Designing a minibinder against a Bauldia gamma-glutamylcyclotransferase

A surface that mixes nonpolar side chains with charges of both signs poses an awkward chemical problem: a binder has to cover the greasy parts without stripping water from a charge and leaving it unpaired. Our site, on the glutathione-specific gamma-glutamylcyclotransferase of Bauldia sp., is such a surface, and it is built mostly from loops. All the structures and outcomes here come from computation, and none has been measured at the bench.

The target sequence is: MEGSHSKWVFGYGSLIWRTGFEFISDQSAQLPGYHRSLCIYSVRYRGTPKRPGLVFGLVAGGSCEGRAFEIKASEWDGVLQYLLEREGDVYHEIIQEIHLSDGRKVDALTFVADPNHEQYAGRLDMEKQLALVDGASGDAGCNRDYVFNTLSHFKDLGINDKYLFSLGEKLNSRISNK

The starting minibinder, 68 residues long, is: MNEEEMLRMLERIYRDYVEKVEKLKRISRQNPSSKEEIERKFKEIYIYFKIRVALVLYLYEEDQKAAQ

In silico complex, binder last:
Amino acid sequence: MEGSHSKWVFGYGSLIWRTGFEFISDQSAQLPGYHRSLCIYSVRYRGTPKRPGLVFGLVAGGSCEGRAFEIKASEWDGVLQYLLEREGDVYHEIIQEIHLSDGRKVDALTFVADPNHEQYAGRLDMEKQLALVDGASGDAGCNRDYVFNTLSHFKDLGINDKYLFSLGEKLNSRISNK
Amino acid sequence: MNEEEMLRMLERIYRDYVEKVEKLKRISRQNPSSKEEIERKFKEIYIYFKIRVALVLYLYEEDQKAAQ
């Protein structure tokens, strides 16, 4: 009989707090070789084409702390299909070794930004990121809430992202741009 | 984004749109769905196309303002 063979998903953005799939366990993890960035224009759910917001993507370089989800092997095909549909063509999937907080190294599915897609905003400085996020809103609500929900879960999970905590502090102190 | 980049992105968006439309036509001929479901799928393909074009044009216009 097949032994229990878990599959893993690495979440760095909204997957941290809005999964949409069943999982056996979860823990924090380190992804080498990619960093999290507000680098994807949101043009439907957290912004519009003429007033875009920003959502997270993974970009080559550095490292990223996130949330790893252990998926039962019998559930894998359904979870994979769900994630491919959810992430669309703005990202492409990769399998990458990650370092779990319990000391294990496992291969995990994650999604990196497609630098050739028009929604890829490139390397934006923090003032531009703040300007885009502050006041943007779409079908899923305001872009500020997307960022704050993610940062709130970072605190709960002990995820360290100094840049995004700094961005969140500045965002919280700004007058909302309506 | 300069004009040449904008035109390349628009061309890619148009090709992607045509490919999705042709794929839906083939699927509909092989496995007929209800008329309402097919129309809904065509509308979603078209809405997505319009959103992508709108973003590219907006980004081009913003870069033109910055160049003044």
């Amino acid at each position: 009989m097949e032994g229990s063979h878990s599959k893993w998903v690495f979440g760095y953005g909204s997957l941290i707090w809005r999964t949409g799939f069943e999982f056996i366990s979860d823990q924090s993890a380190q992804l080498p070789g990619y960093h999290r960035s507000l680098c994807i224009y949101s043009v439907r759910y957290r912004g519009t084409p003429k007033r875009p917001g920003l959502v997270f993507g993974l970009v080559a370089g550095g490292s990223c702390e996130g949330r790893a989800f252990e998926i039962k092997a019998s559930e894998w095909d359904g979870v994979l299909q769900y994630l491919l549909e959810r992430e669309g063509d703005v990202y492409h999937e990769i399998i990458q070794e990650i370092h779990l907080s319990d000391g294990r190294k496992v291969d995990a599915l994650t999604f990196v930004a497609d630098p050739n897609h028009e929604q890829y905003a490139g390397r934006l400085d923090m003032e531009k990121q703040l300007a885009l996020v502050d006041g943007a809103s779409g079908d899923a609500g305001c872009n500020r809430d997307y960022v704050f929900n993610t940062l709130s879960h970072f605190k709960d999970l002990g995820i360290n992202d100094k840049y995004l905590f700094s961005l969140g502090e500045k965002l919280n102190s700004r007058i909302s741009n309506k | 984004m300069n004009e040449e980049e904008m035109l390349r992105m628009l061309e890619r968006i148009y090709r992607d749109y045509v490919e999705k439309v042709e794929k839906l036509k083939r699927i509909s001929r092989q496995n007929p769905s209800s008329k309402e479901e097919i129309e809904r799928k065509f509308k979603e393909i078209y809405i997505y196309f319009k959103i992508r074009v709108a973003l590219v044009l907006y980004l081009y216009e913003e870069d033109q303002k910055a160049a003044q």

Helix 2 of the binder supplies most of the starting interface. Its I51, A54, L55, Y58 and L59 lie across target Y41, which is on a strand, and the loop residues V43, R44, P49, K50 and P52. Binder E44 pairs with target R44, binder Y48 hydrogen-bonds to target D89, and binder R52 pairs with target E118. From helix 1, M9 and I13 rest against that same glutamate, while R12 reaches the backbone of target N116. Each trial makes a substitution in the baseline, meaning the best binder so far.

Trial 1 is R52Y, on helix 2, and the model expects binding to fall sharply. The arginine lies against target E118 and forms a salt bridge with it, whereas the tyrosine variant cannot be placed on the target with confidence. A neutral ring probably leaves the carboxylate without the countercharge it needs. R52 stays.

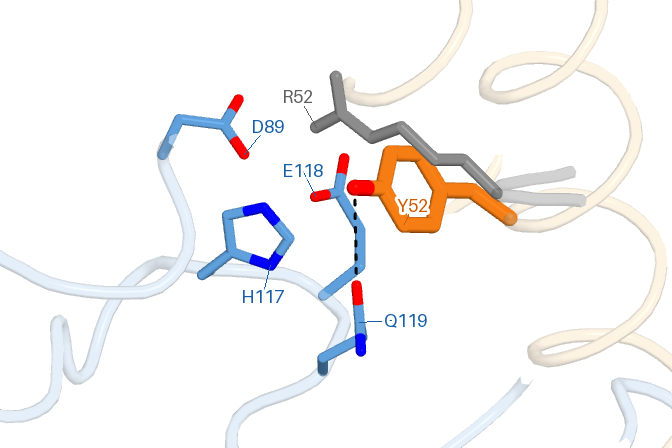
R52Y, with the old side chain in gray, the new one in orange, and target residues D89, H117, E118 and Q119 in blue. Dashes in these pictures mark polar contacts in a single prediction; the text follows the consensus of the predictions, so the two can differ.

In trial 2, the L55M variant is predicted to associate far less readily than the baseline. L55 sits amid the contact face of helix 2, touching target Y41, V43, E118 and Q119, and with methionine there is no reliable bound structure. Both residues are nonpolar, so hydrophobicity alone seems insufficient, and the more flexible chain may be costly to hold in place.

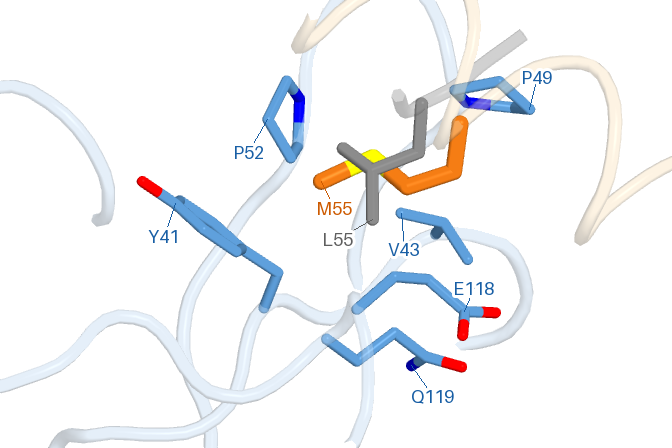
L55M among target residues Y41, V43, P49, P52, E118 and Q119.

With L55Y in trial 3, the binder is expected to engage the target much less readily. The leucine's packing around target Y41 and V43 gives way to an uncertain docking. One possibility is that the tyrosine hydroxyl would be buried without a hydrogen-bonding partner, though there is no dependable structure to check this against.

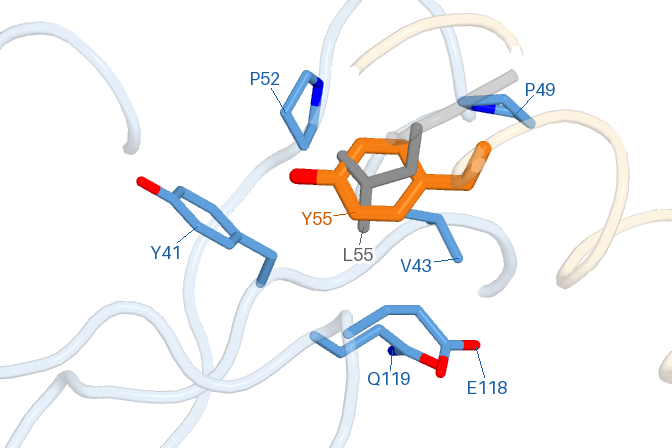
L55Y with target residues Y41, V43, P49, P52, E118 and Q119.

For I47V, trial 4, the model expects binding to hold. This helix 2 isoleucine only grazes target R44, and valine, a carbon shorter, makes no lasting contact with the target. There was apparently little to lose, and with nothing gained the baseline keeps I47.

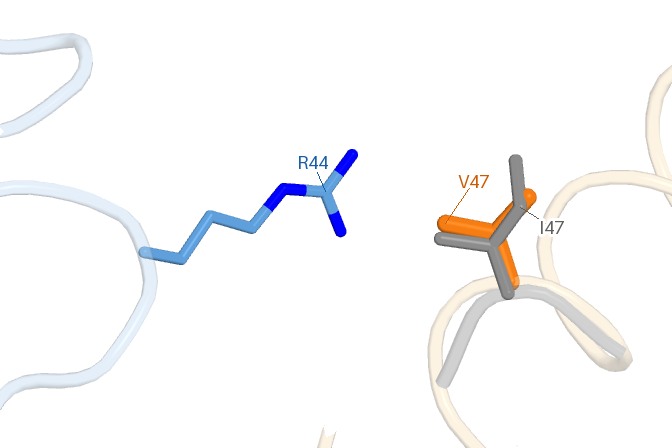
I47V beside target residue R44.

Trial 5 makes L55N, and predicted association is far weaker. Asparagine is close to leucine in size, but it brings a polar amide to a spot bordered by target Y41 and V43, and no convincing complex emerges. The likely cost is dehydrating that amide against a surface that offers little in return.

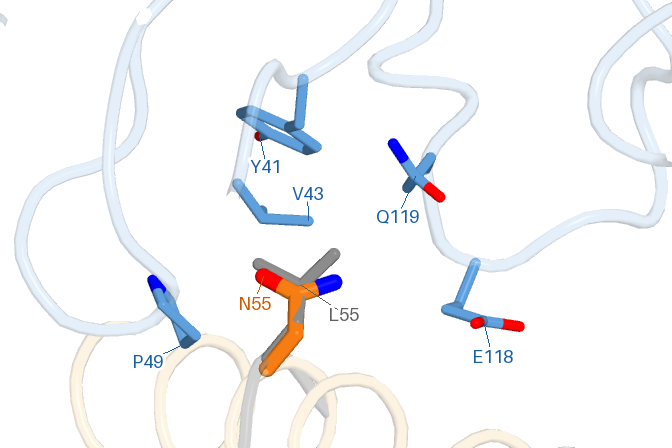
L55N laid onto the earlier design's pose, with target residues Y41, V43, P49, E118 and Q119.

Carrying L55I in trial 6, the binder is modelled as binding much less readily. Leucine spans from target Y41 and V43 to E118 and Q119, yet its isomer yields no trustworthy arrangement. That points to shape: isoleucine branches next to the backbone and may put too little bulk out where the target is. The baseline is still the starting design.

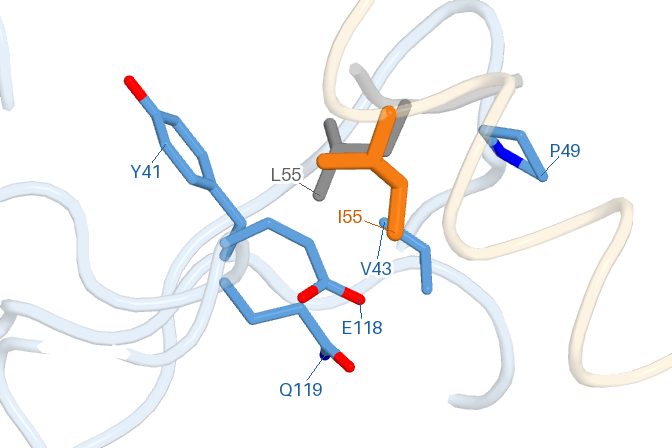
L55I among target residues Y41, V43, P49, E118 and Q119.

For I51P in trial 7, the model expects a large drop in binding. I51 nestles against target V43 and R44, and the proline variant finds no well-defined position on the target. Proline lacks the amide hydrogen that a helix needs, so it may distort helix 2 as well as remove packing. This substitution cannot separate the two effects.

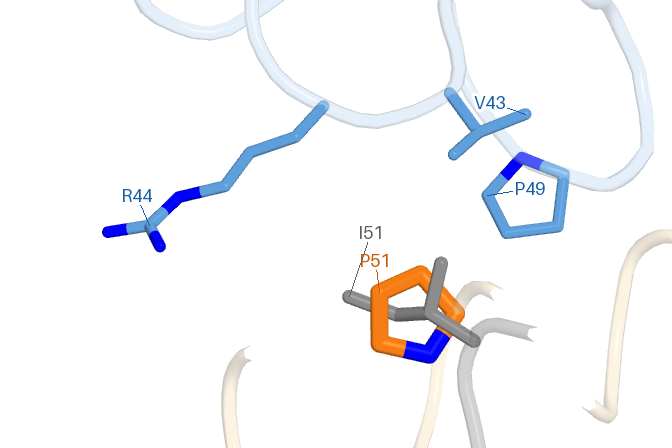
I51P with target residues V43, R44 and P49.

The R52I variant of trial 8 is predicted to associate far less readily than the baseline. Isoleucine cannot replace the salt bridge to target E118, and again the binding mode is unresolved. An aromatic and an aliphatic replacement now behave alike, which suggests that arginine's charge, perhaps together with its reach, is what matters.

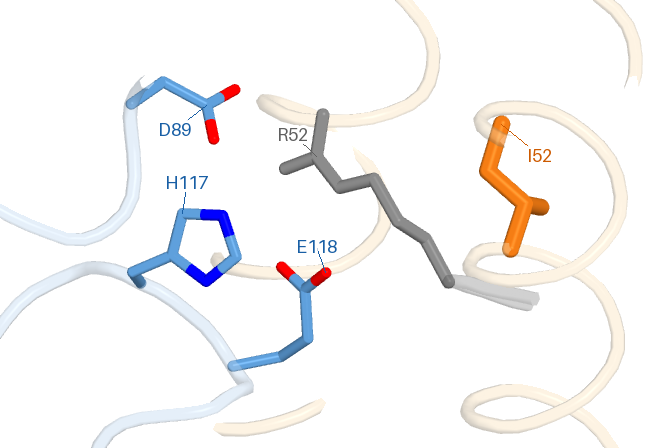
R52I laid onto the earlier design's pose, with target residues D89, H117 and E118.

Trial 9 puts I13V into helix 1, and the binder is expected to bind about as before. Isoleucine leans on target E118, while valine just brushes it. That packing seems to contribute little, and I13 is retained.

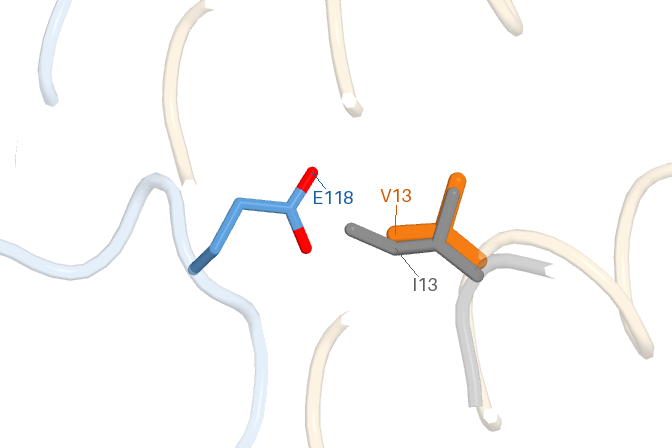
I13V beside target residue E118.

For L55F, trial 10, the model expects binding to rise. Phenylalanine keeps the leucine's contacts with target Y41, V43, E118 and Q119 and extends to target P49 and P52, although binder L59 loses its contact with Y41. Aromatic rings pack well against prolines, and this rigid, flat side chain probably fills the space more completely. Tyrosine differs only by its hydroxyl, which supports the idea that the site has no room or no partner for that group. L55F is carried forward as the new baseline.

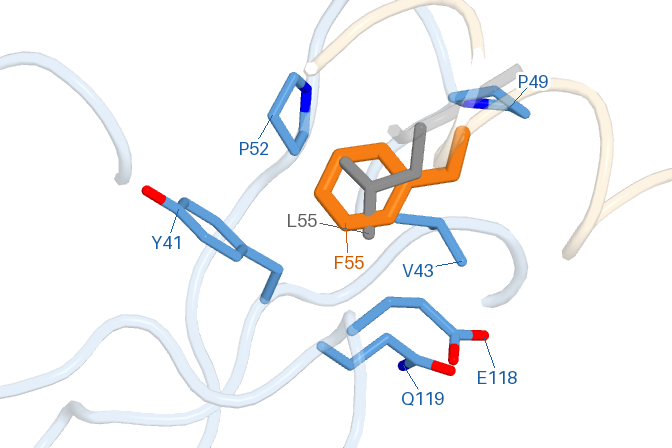
L55F among target residues Y41, V43, P49, P52, E118 and Q119.

In trial 11, the Y58H variant is predicted to associate about as readily as this baseline. Y58, toward the end of helix 2, now lies against target P49, K50 and P52. Histidine keeps P49 and K50 but lets go of P52. A smaller ring appears adequate here, but it brings no advantage and Y58 stays.

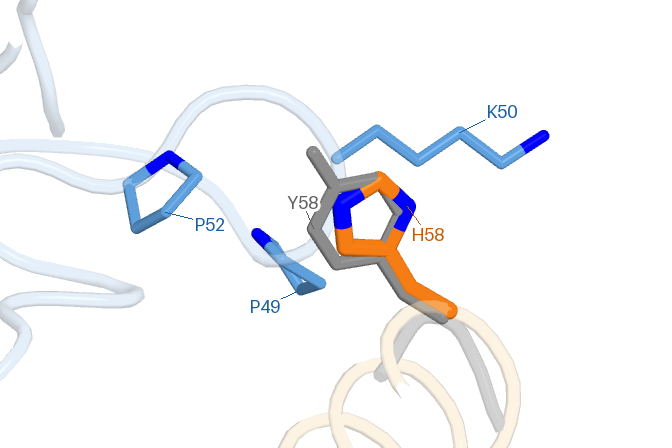
Y58H with target residues P49, K50 and P52.

With R12M on helix 1 in trial 12, modelled binding is much as before. In the baseline, R12 forms a salt bridge with target D114, hydrogen-bonds to the backbone of N116 and rests on H117. Methionine sustains none of this. Those interactions may be exposed enough that water competes for them, leaving little net benefit. The substitution is not adopted.

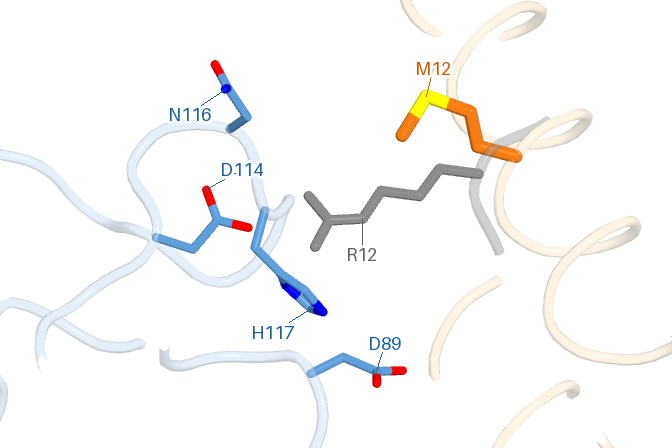
R12M with target residues D89, D114, N116 and H117.

For I13M, trial 13, the model expects binding to fall. Methionine lies against target E118 as isoleucine does, but the neighbouring binder R12 loses its salt bridge to target D114. Since R12M gave up that bridge without penalty, the contacts do not really explain the decline. The baseline keeps isoleucine.

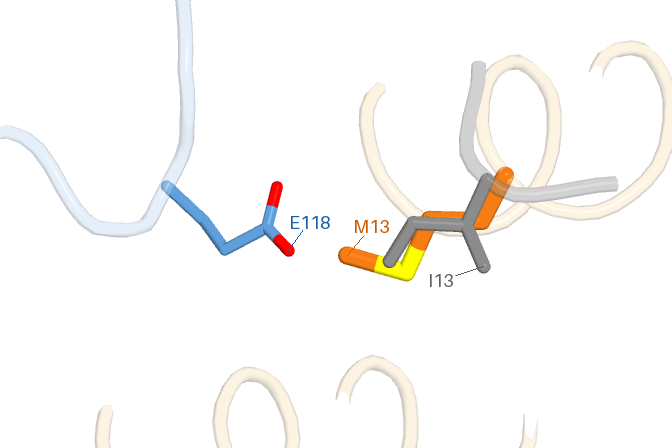
I13M next to target residue E118.

The I13N variant, trial 14, has about the same predicted association as the baseline. Asparagine gives up the packing on target E118, while over on helix 2, binder Y48 gains a hydrogen bond to target Q119. The two may offset each other, or, as valine suggested, contact from position 13 may simply be dispensable. The baseline is unchanged.

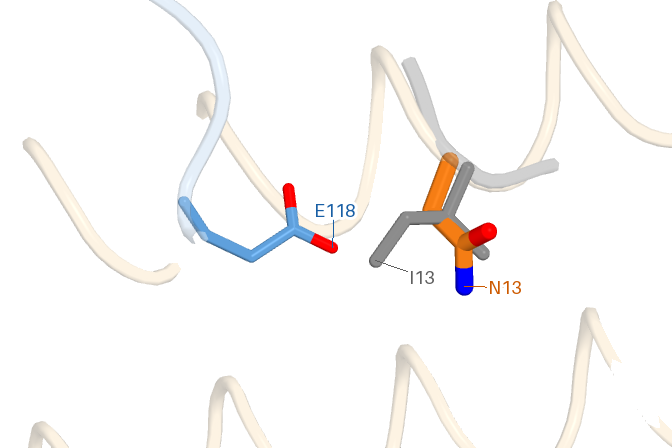
I13N with target residue E118.

Trial 15 introduces Y48R on helix 2, and the binder is now expected to bind more readily. Although Y48 hydrogen-bonds to target D89 in the starting design, in the F55 baseline it only skims D89, V90, H117 and Q119. Arginine makes a salt bridge with D89 and a hydrogen bond to Q119. A long, positive side chain plausibly suits this acidic spot by turning loose proximity into specific polar interactions. Y48R joins L55F in the baseline.

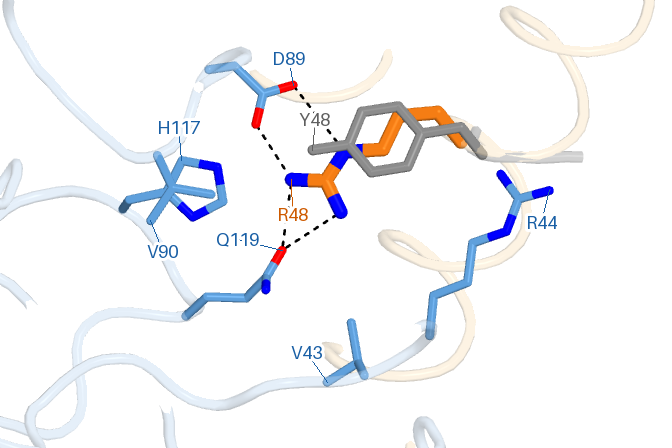
Y48R among target residues V43, R44, D89, V90, H117 and Q119.

For R52F in trial 16, the model expects binding to fall steeply. In this baseline R52 forms salt bridges with both target D89 and E118, hydrogen-bonds to H117, and packs against each of them. Phenylalanine can supply none of the polar interactions, and no credible complex results. The new arginine at binder position 48 apparently cannot cover for the loss, so R52 remains.

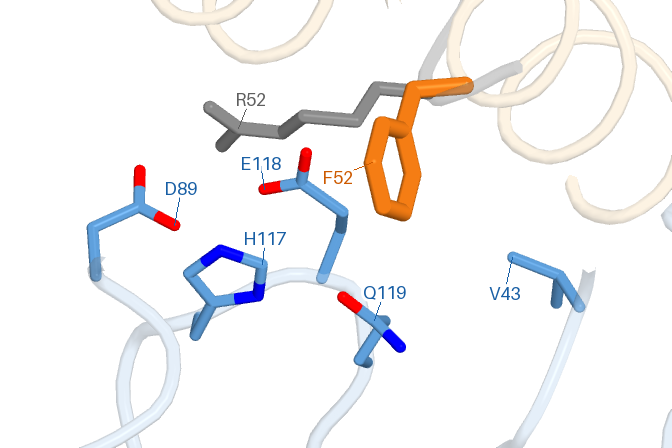
R52F among target residues V43, D89, H117, E118 and Q119.

In trial 17, the R12K variant is predicted to associate about as readily as the baseline. Lysine preserves the charge but holds neither the salt bridge to target D114 nor the hydrogen bond to the N116 backbone. As with methionine, the inference is that these contacts are optional. R12 is left in place.

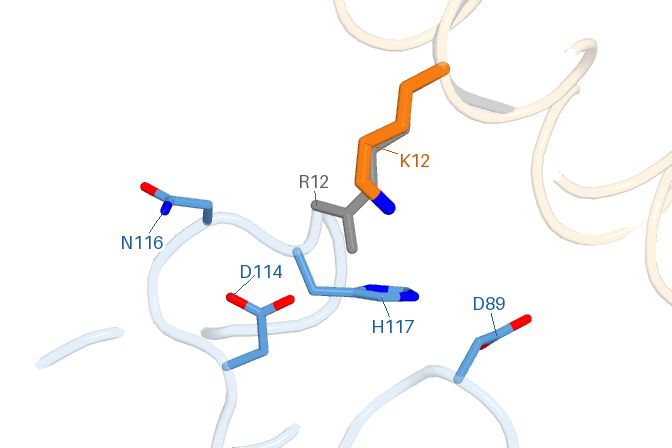
R12K with target residues D89, D114, N116 and H117.

With I47L in trial 18, computed binding is essentially unchanged. Leucine settles against target R44, which isoleucine only approaches. Neither less contact with valine nor more with leucine shifts the outcome, so position 47 looks peripheral, and I47 stays.

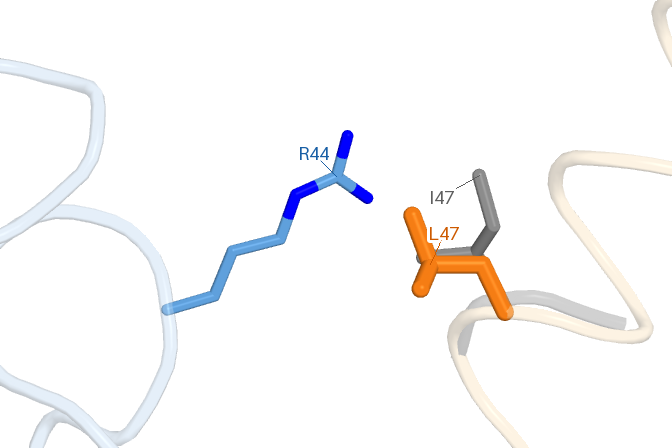
I47L beside target residue R44.

The best design overall is the one from trial 15, which carries L55F and Y48R. It is predicted to bind far better than the starting design, and its interface is modelled with confidence.

Its sequence is: MNEEEMLRMLERIYRDYVEKVEKLKRISRQNPSSKEEIERKFKEIYIRFKIRVAFVLYLYEEDQKAAQ

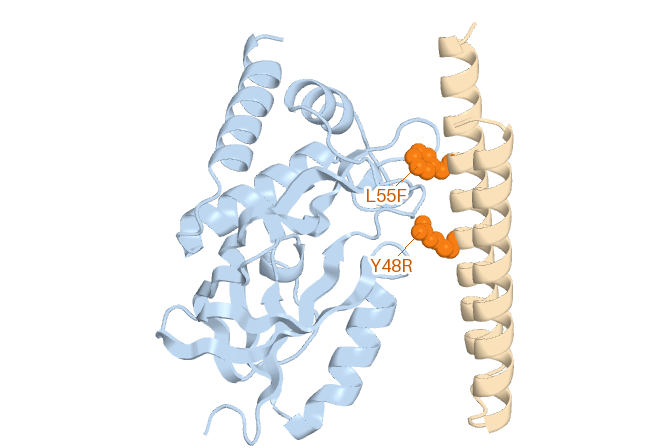
The whole final complex, with the target in pale blue, the binder in pale orange, and the side chains introduced by Y48R and L55F as orange spheres.

What the predictions favor against this target is a helix that presents a nonpolar ring next to a pair of arginines. At binder position 55 they favor phenylalanine, seated among target Y41, V43, P49, P52, E118 and Q119. Leucine serves less well, and methionine, isoleucine, asparagine and tyrosine are all strongly disfavored, so both shape and lack of polarity seem to count. At binder positions 48 and 52 they favor arginine, with R48 meeting target D89 and Q119, and R52 meeting D89, H117 and E118. Binder I51, over target V43 and R44, is worth keeping, though only proline was tested against it.

Binder positions 12, 47 and 58 tolerate the replacements tried, and position 13 accepts valine or asparagine but does worse with methionine, so a contact visible in a structure need not be one the design depends on. The things to avoid, on these predictions, are an uncharged aromatic or aliphatic residue at 52, a polar, very flexible or beta-branched side chain at 55, and proline within the contact face of helix 2.